# A helical minibinder against the sulfur carrier protein ThiS

The binder covered a patch of ThiS from Nitrospirota where strands presented nonpolar side chains, bordered by acidic residues and a charged helix. All structures and binding changes described here were computed rather than measured, reflecting how a structure prediction model rated each variant's interface.

Target sequence: MTVAESIQIQVNGEERACRADATVGGLLRELAIHPERVAVELNLEIMDRKDFDHRSLRQGDRVEILGFIGGGAPVDAQGLGRGVVYAK

Starting binder, 79 residues: PSQATLEAVQNVLKGIAVAFIIKKDSEEAKRIYKEIRDAPVTKESLRENLEGLADLVEGTNEKDVKRIWDEVYDILYFQ

The predicted pose of the binder on its target:
């Protein structure tokens, strides 16, 4: 029996379990975040959007999902993607 | 301005850079974002970061980005 493969990552400073084969794009979809509305900082590097579906997440990855609230568009109910809104 | 205000200004400047990363996938904006993130939170450092965004902001037609840049300018130079 293989051990169920999951990893622990941080998303905007909070711990999150995800599948070992998850990608950044998969994470965004799971969070219901439109990738064209955000930038992603992975381990202190800003990702090209073209890499979202090709970069597999790894144990201990630190993901910051960054947005700019211009034009009055609401952020999701969880507050993720608020790069311009002041963090706690 | 207080230290809390300067930290808020840093976050706003990061957001301006993020706007250009989202809309234009700008390599310049990615570089500036990292410079802001890694800089000390001081009035002098934030003035440098603000000026580093000037060309991007001048070249955009996003009115909210321009307004926010001007507000930060006033805080850093006139308060």

Below, target residues are always marked as such, and all others belong to the binder. Binder helix 1 lay across target Ala39, Leu66, Gly67 and Phe68. Helix 2 faced target Ile46 and the nearby acids, while helix 4 also met target Phe68. Each mutant was made from the working design, the best found up to that point.

## Ala19 to Leu, Lys30 to Tyr

The predicted affinity conferred by these mutations trailed far behind that of the starting design. Ala19 had rested on target Phe68, while Lys30 had lain against target Ile46 and formed a salt bridge with target Asp48. Crowding or lost charge could have been responsible, but the mutant could not be reliably placed.

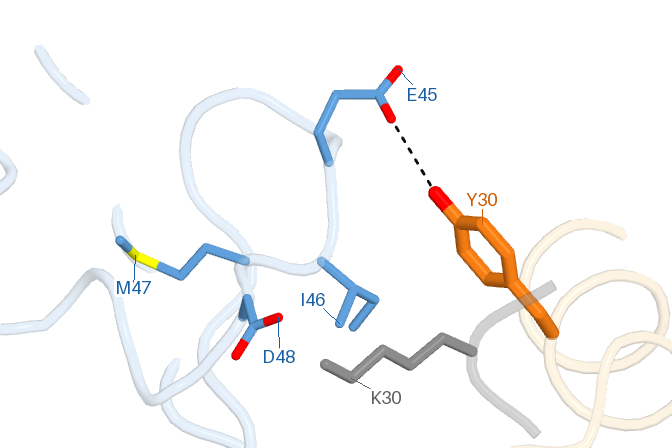
Lys30 to Tyr near target Ile46 and Asp48, with the old side chain gray, the new one orange and target residues blue. Throughout, dashed lines are the polar contacts of just the one model drawn; some don't hold up in repeat predictions, and the text doesn't count them.

## Gly15 to Tyr, Ala19 to Val

Modelling this pair suggested poorer binding. Where glycine had only grazed the surface, Tyr15 met target Phe68 and Pro74, and Val19 kept alanine's contact with the same phenylalanine. However, the binder shifted, separating Val18 from target Gly67 and Val65 from target Phe68, perhaps to accommodate the added bulk.

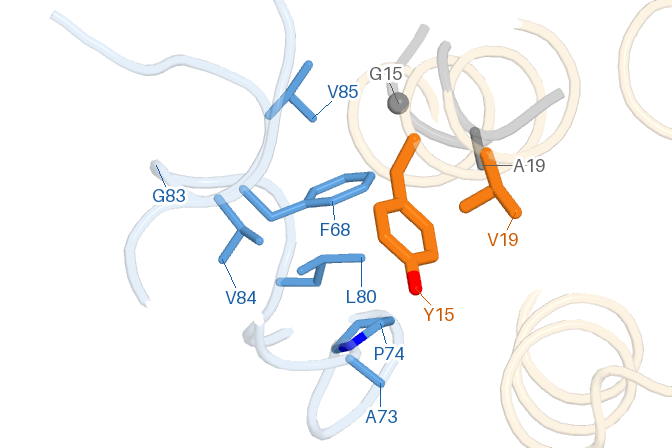
Gly15 to Tyr and Ala19 to Val near target Phe68 and Pro74.

## Ala8 to Gly, Val72 to Ala

These mutations left predicted affinity about the same and were not retained. Neither original residue had a persistent target contact, and Gly8 merely brushed target Val75, Leu80 and Gly81.

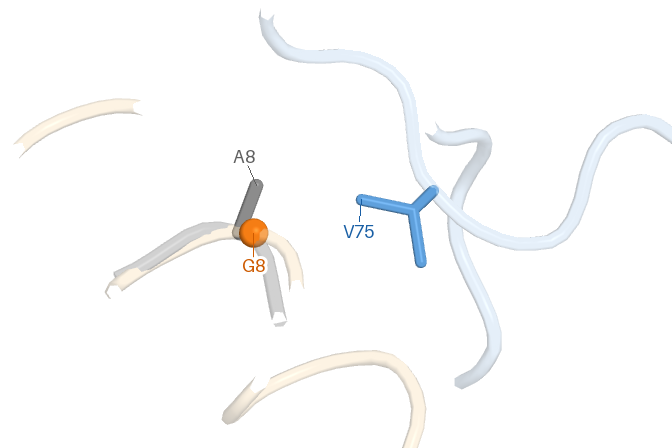
Ala8 to Gly near target Val75, with the old binder overlaid on the new pose.

## Val12 to Tyr, Ile22 to Trp, Tyr33 to His, Arg37 to Phe

In the prediction, this mutant looked like a far worse binder than the working design. Ile22 had fitted against target Arg37, Val38, Ala39 and Gly67. Binder Tyr33 and Arg37 had held target Glu41 through a hydrogen bond and a salt bridge, respectively. No dependable arrangement emerged, and the four effects could not be separated.

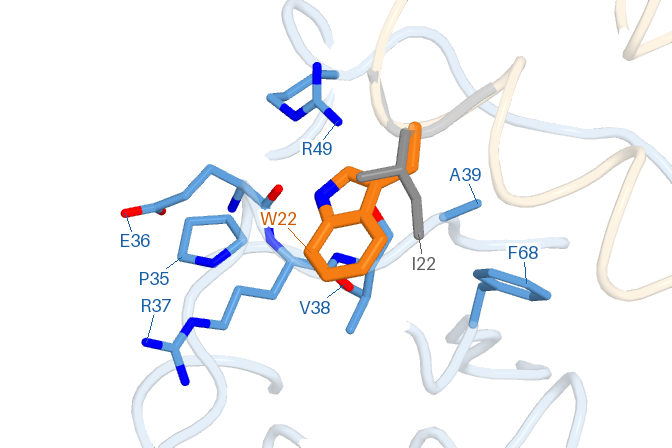
Ile22 to Trp overlaid on the earlier pose, near target Arg37, Val38 and Ala39.

## Ile16 to Met, Tyr33 to Arg

Relative to the working design, this pair made a much poorer predicted binder. Arg33 formed a salt bridge with target Glu41 but lacked tyrosine's contact with target Leu66. Met16 reached target Ile69, and the binder moved, costing Val18, Ala19 and Ile21 contacts on the strands. New charge pairs apparently could not replace that nonpolar fit.

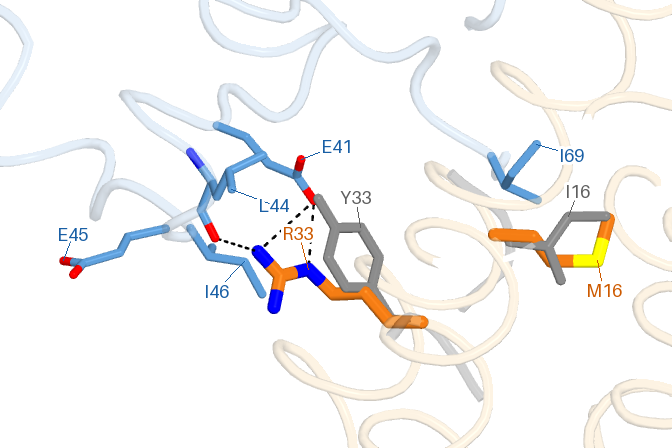
Tyr33 to Arg and Ile16 to Met near target Glu41 and Ile69, with the old binder overlaid on the new pose.

## Ala19 to Gly, Ile22 to Lys

The computed effect of these mutations was strongly unfavorable for binding. Gly19 lacked the methyl group that had met target Phe68. In a shifted pose, Lys22 left isoleucine's niche for that ring and approached target Arg49, where like charges probably repelled.

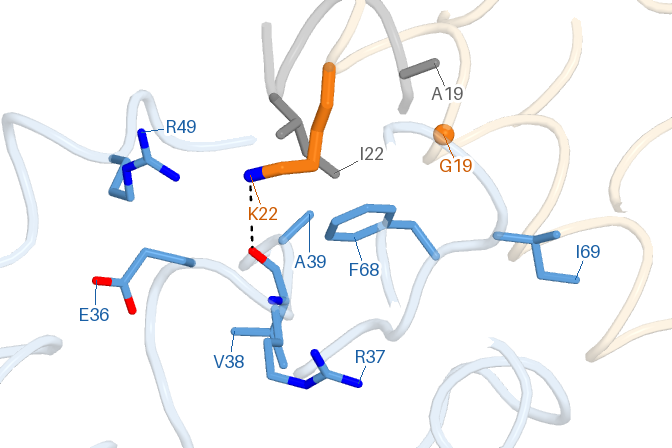
Ile22 to Lys and Ala19 to Gly near target Arg49 and Phe68.

## Ala8 to Ile, Glu27 to Lys, Tyr33 to Phe, Asp64 to Gly

The affinity expected from this set fell below that of the working design. Phe33 still covered target Ile46 and Leu66 but had no hydroxyl for target Glu41, and Gly64 lost aspartate's hydrogen bond to the backbone of target Gly71. These losses may have outweighed any relief from removing Glu27's negative charge near target Asp48.

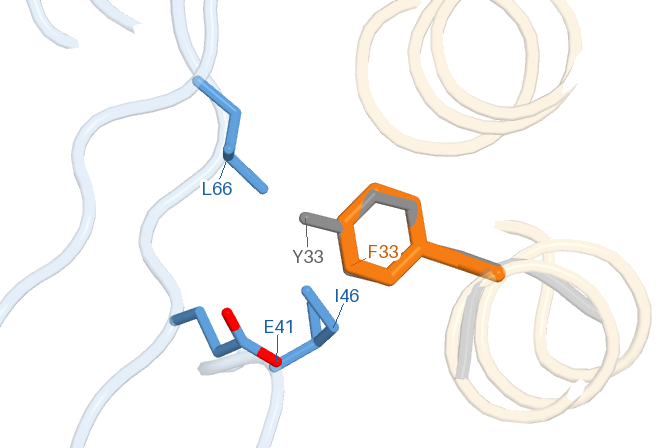
Tyr33 to Phe near target Glu41, Ile46 and Leu66, with the old binder overlaid on the new pose.

## Ala8 to Glu, Ile22 to Lys, Tyr33 to Arg, Arg37 to Lys

Modelling this combination pointed to much weaker binding. It repeated two mutations from earlier unfavorable mutants, replacing the packing side chains of Ile22 and Tyr33 with flexible cations. That was a plausible cause, although the binder's position remained uncertain.

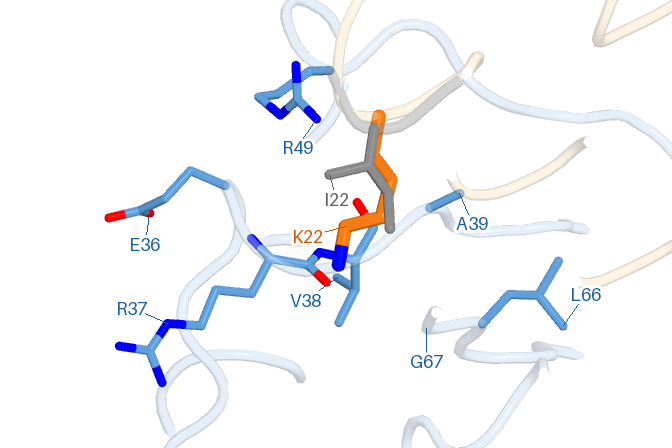
Ile22 to Lys overlaid on the earlier pose, near target Arg37, Ala39 and Arg49.

## Val65 to Ile, Tyr73 to Val

These mutations boosted predicted affinity, and both entered the working design. Local contacts did not explain why: Ile65 touched target Phe68 more lightly than valine had, and position 73 had no lasting contact before or after. The gain may have arisen elsewhere, since Asn11 acquired a backbone-to-backbone hydrogen bond with target Val84, and Glu71 a salt bridge with target Arg82.

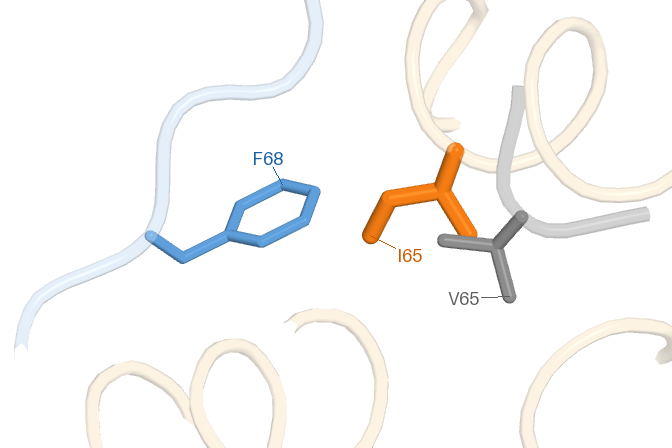
Val65 to Ile beside target Phe68.

## Asn11 to Tyr, Ile16 to Trp, Ile22 to Trp, Arg37 to Tyr

As modelled, this mutant looked like a far worse binder than the new working design. Aromatic rings replaced Asn11 beside target Val84, the closely fitted Ile22, and the cation paired with target Glu41. Excess bulk and lost charge were likely liabilities, but no trustworthy complex was obtained.

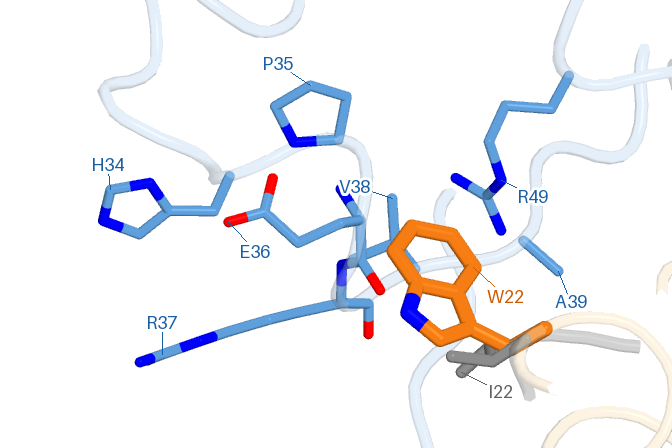
Ile22 to Trp overlaid on the earlier pose, near target Glu36, Arg37 and Val38.

## Val12 to Thr, Ala19 to Asn, Ile22 to Asp, Asp64 to Tyr

Compared with the working design, these mutations gave a far poorer predicted binder. Ala19 and Ile22 had supplied nonpolar contacts with target Phe68 and Ala39. Burying an amide and a carboxylate there would probably carry a desolvation cost, though the new contacts could not be established.

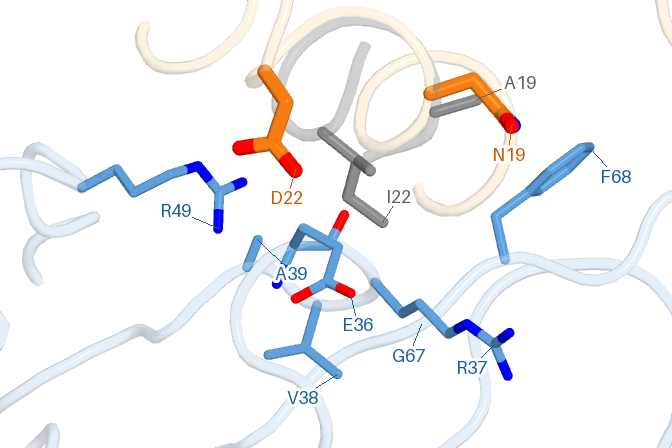
Ile22 to Asp and Ala19 to Asn overlaid on the earlier pose, near target Ala39 and Phe68.

## Asn11 to Met, Ile68 to Trp

The predicted effect of this pair on binding was unfavorable. Met11 lost asparagine's hydrogen bonding to target Val84. Trp68 met target Lys88, whereas isoleucine had covered target Phe68 and Gly70, and the bridge from Glu71 to target Arg82 disappeared.

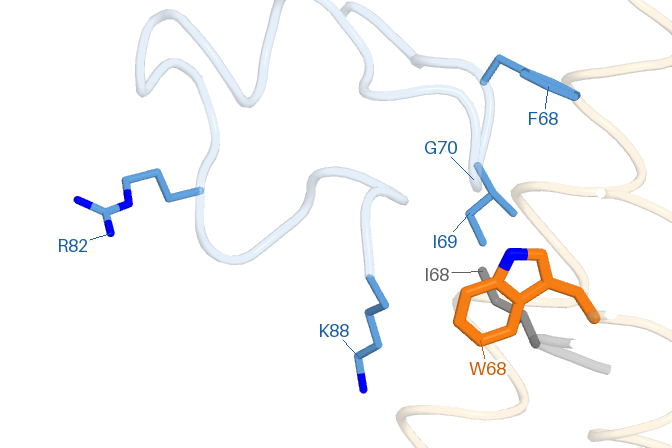
Ile68 to Trp near target Phe68, Arg82 and Lys88.

## Val18 to Ala, Ala19 to Met

The computed affinity with these mutations fell far short of the working design's. Val18 had sat against target Leu66 and Gly67, whereas alanine scarcely reached the surface. Met19 stayed on target Phe68, but the binder shifted and Asn11 lost its bonds to target Val84. Bulk at position 19 seemingly could not substitute for bulk at 18.

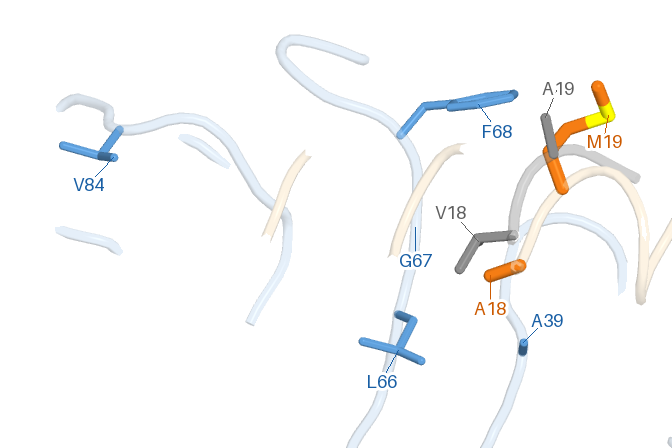
Val18 to Ala and Ala19 to Met near target Leu66, Gly67 and Phe68.

## Ile65 to Lys, Glu71 to Asp

Calculations on this pair suggested far poorer binding. Lys65 gave up the light contact with target Phe68, and Asp71 did not pair with target Arg82, perhaps because aspartate is one methylene shorter than glutamate. The binder also moved, breaking Asn11's hydrogen bonds to target Val84.

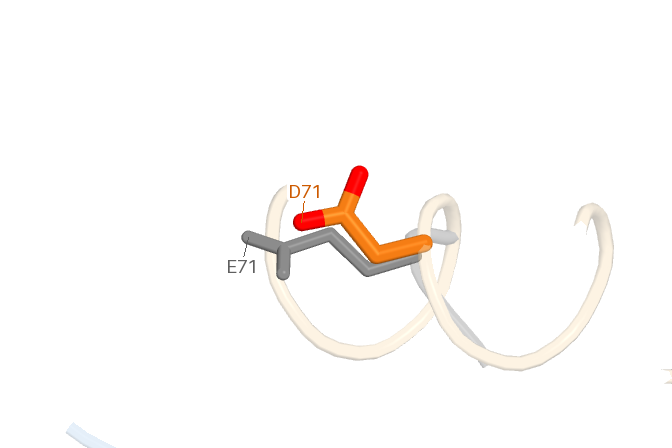
Glu71 to Asp, with the old binder overlaid on the new pose.

## Val12 to Met, Ile36 to Thr, Arg67 to Glu, Ile68 to Val

These mutations raised predicted affinity, and all four joined the working design. The smaller Val68 preserved contact with target Phe68 and Gly70. Met12 skimmed target Gly83, as valine had, and also target Arg82, while positions 36 and 67 still made no sustained contact. Such small differences did not explain the gain or single out one mutation.

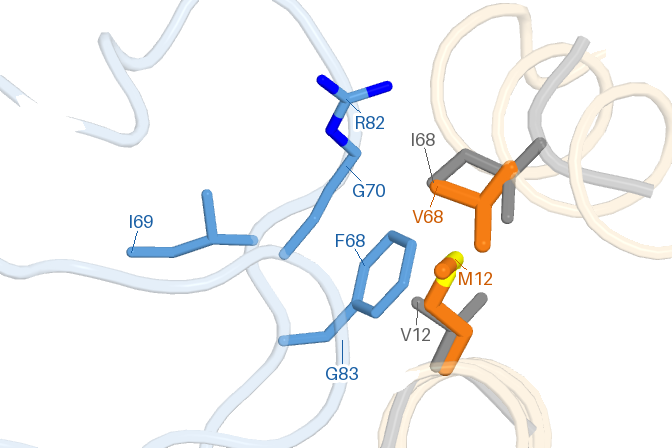
Ile68 to Val and Val12 to Met near target Phe68, Gly70 and Arg82.

## Ala19 to Met, Ile22 to Glu, Lys30 to Tyr, Arg37 to Asp

This mutant appeared in the model to bind much worse than the working design. It adopted a different pose, with Met19 on target Val38 and Glu22 paired with target Arg49. Tyr30 and Asp37 lost the salt bridges to target Asp48 and Glu41, suggesting that helix 2 no longer complemented the acidic border.

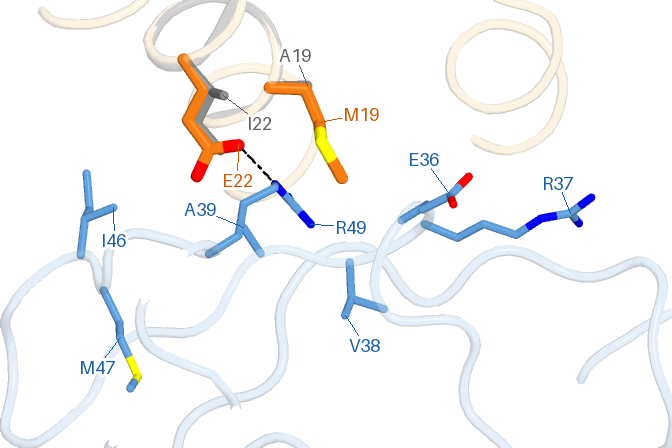
Ile22 to Glu and Ala19 to Met near target Val38 and Arg49, with the old binder overlaid on the new pose.

## Ile16 to Phe, Lys30 to Asn

Against the working design, this pair greatly weakened predicted binding. Phe16 lost a marginal contact with target Phe68. Short, neutral Asn30 engaged neither target Ile46 nor target Asp48, and a shift drew Ile21 off target Ala39 and Ile65 off target Phe68. Losing lysine was the likelier cause, though it was not tested alone.

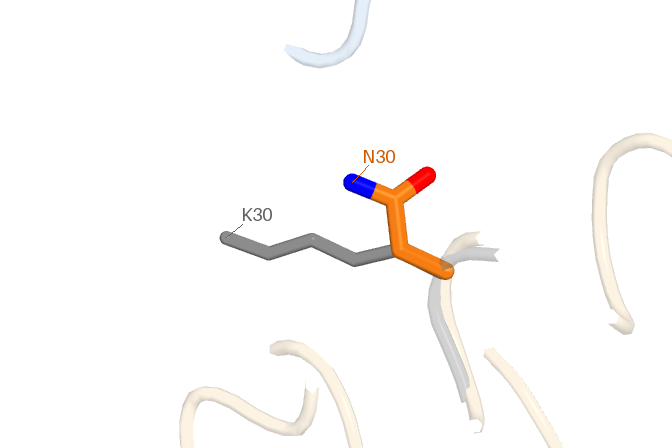
Lys30 to Asn, with the old binder overlaid on the new pose.

## The resulting design and the target's preferences

The best design combined Val65 to Ile and Tyr73 to Val with Val12 to Met, Ile36 to Thr, Arg67 to Glu and Ile68 to Val. It was predicted to bind far better than the starting design, with a confidently modelled interface.

Final sequence: PSQATLEAVQNMLKGIAVAFIIKKDSEEAKRIYKETRDAPVTKESLRENLEGLADLVEGTNEKDIKEVWDEVVDILYFQ

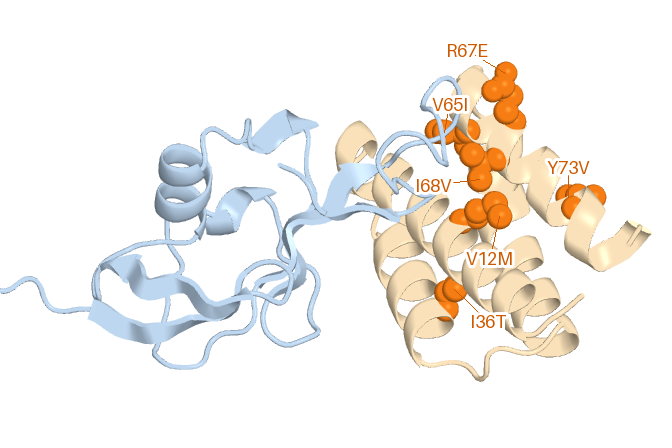
The final complex, with the target pale blue, the binder pale orange and side chains differing from the start as orange spheres.

Because mutations always came in groups, preferences at single positions remained inferences. The predictions favored a compact nonpolar center: Val18 on target Leu66 and Gly67, small Ala19 on target Phe68, and Ile21 and Ile22 around target Ala39, supported by modest aliphatic side chains at 65 and 68.

Along the acidic border, they favored Tyr33 for both its ring and its hydroxyl, and long cations at 30, 34 and 37 facing target Asp48, Glu45 and Glu41. The better designs also held the target's C-terminal stretch, through hydrogen bonds from Asn11 and a salt bridge from Glu71.

The predictions argued against enlarging positions 15 and 19, placing charge or tryptophan at 22, putting tryptophan at 68, and removing or shortening the salt-bridging side chains. Both predicted gains left the central contact residues of helices 1 and 2 in place.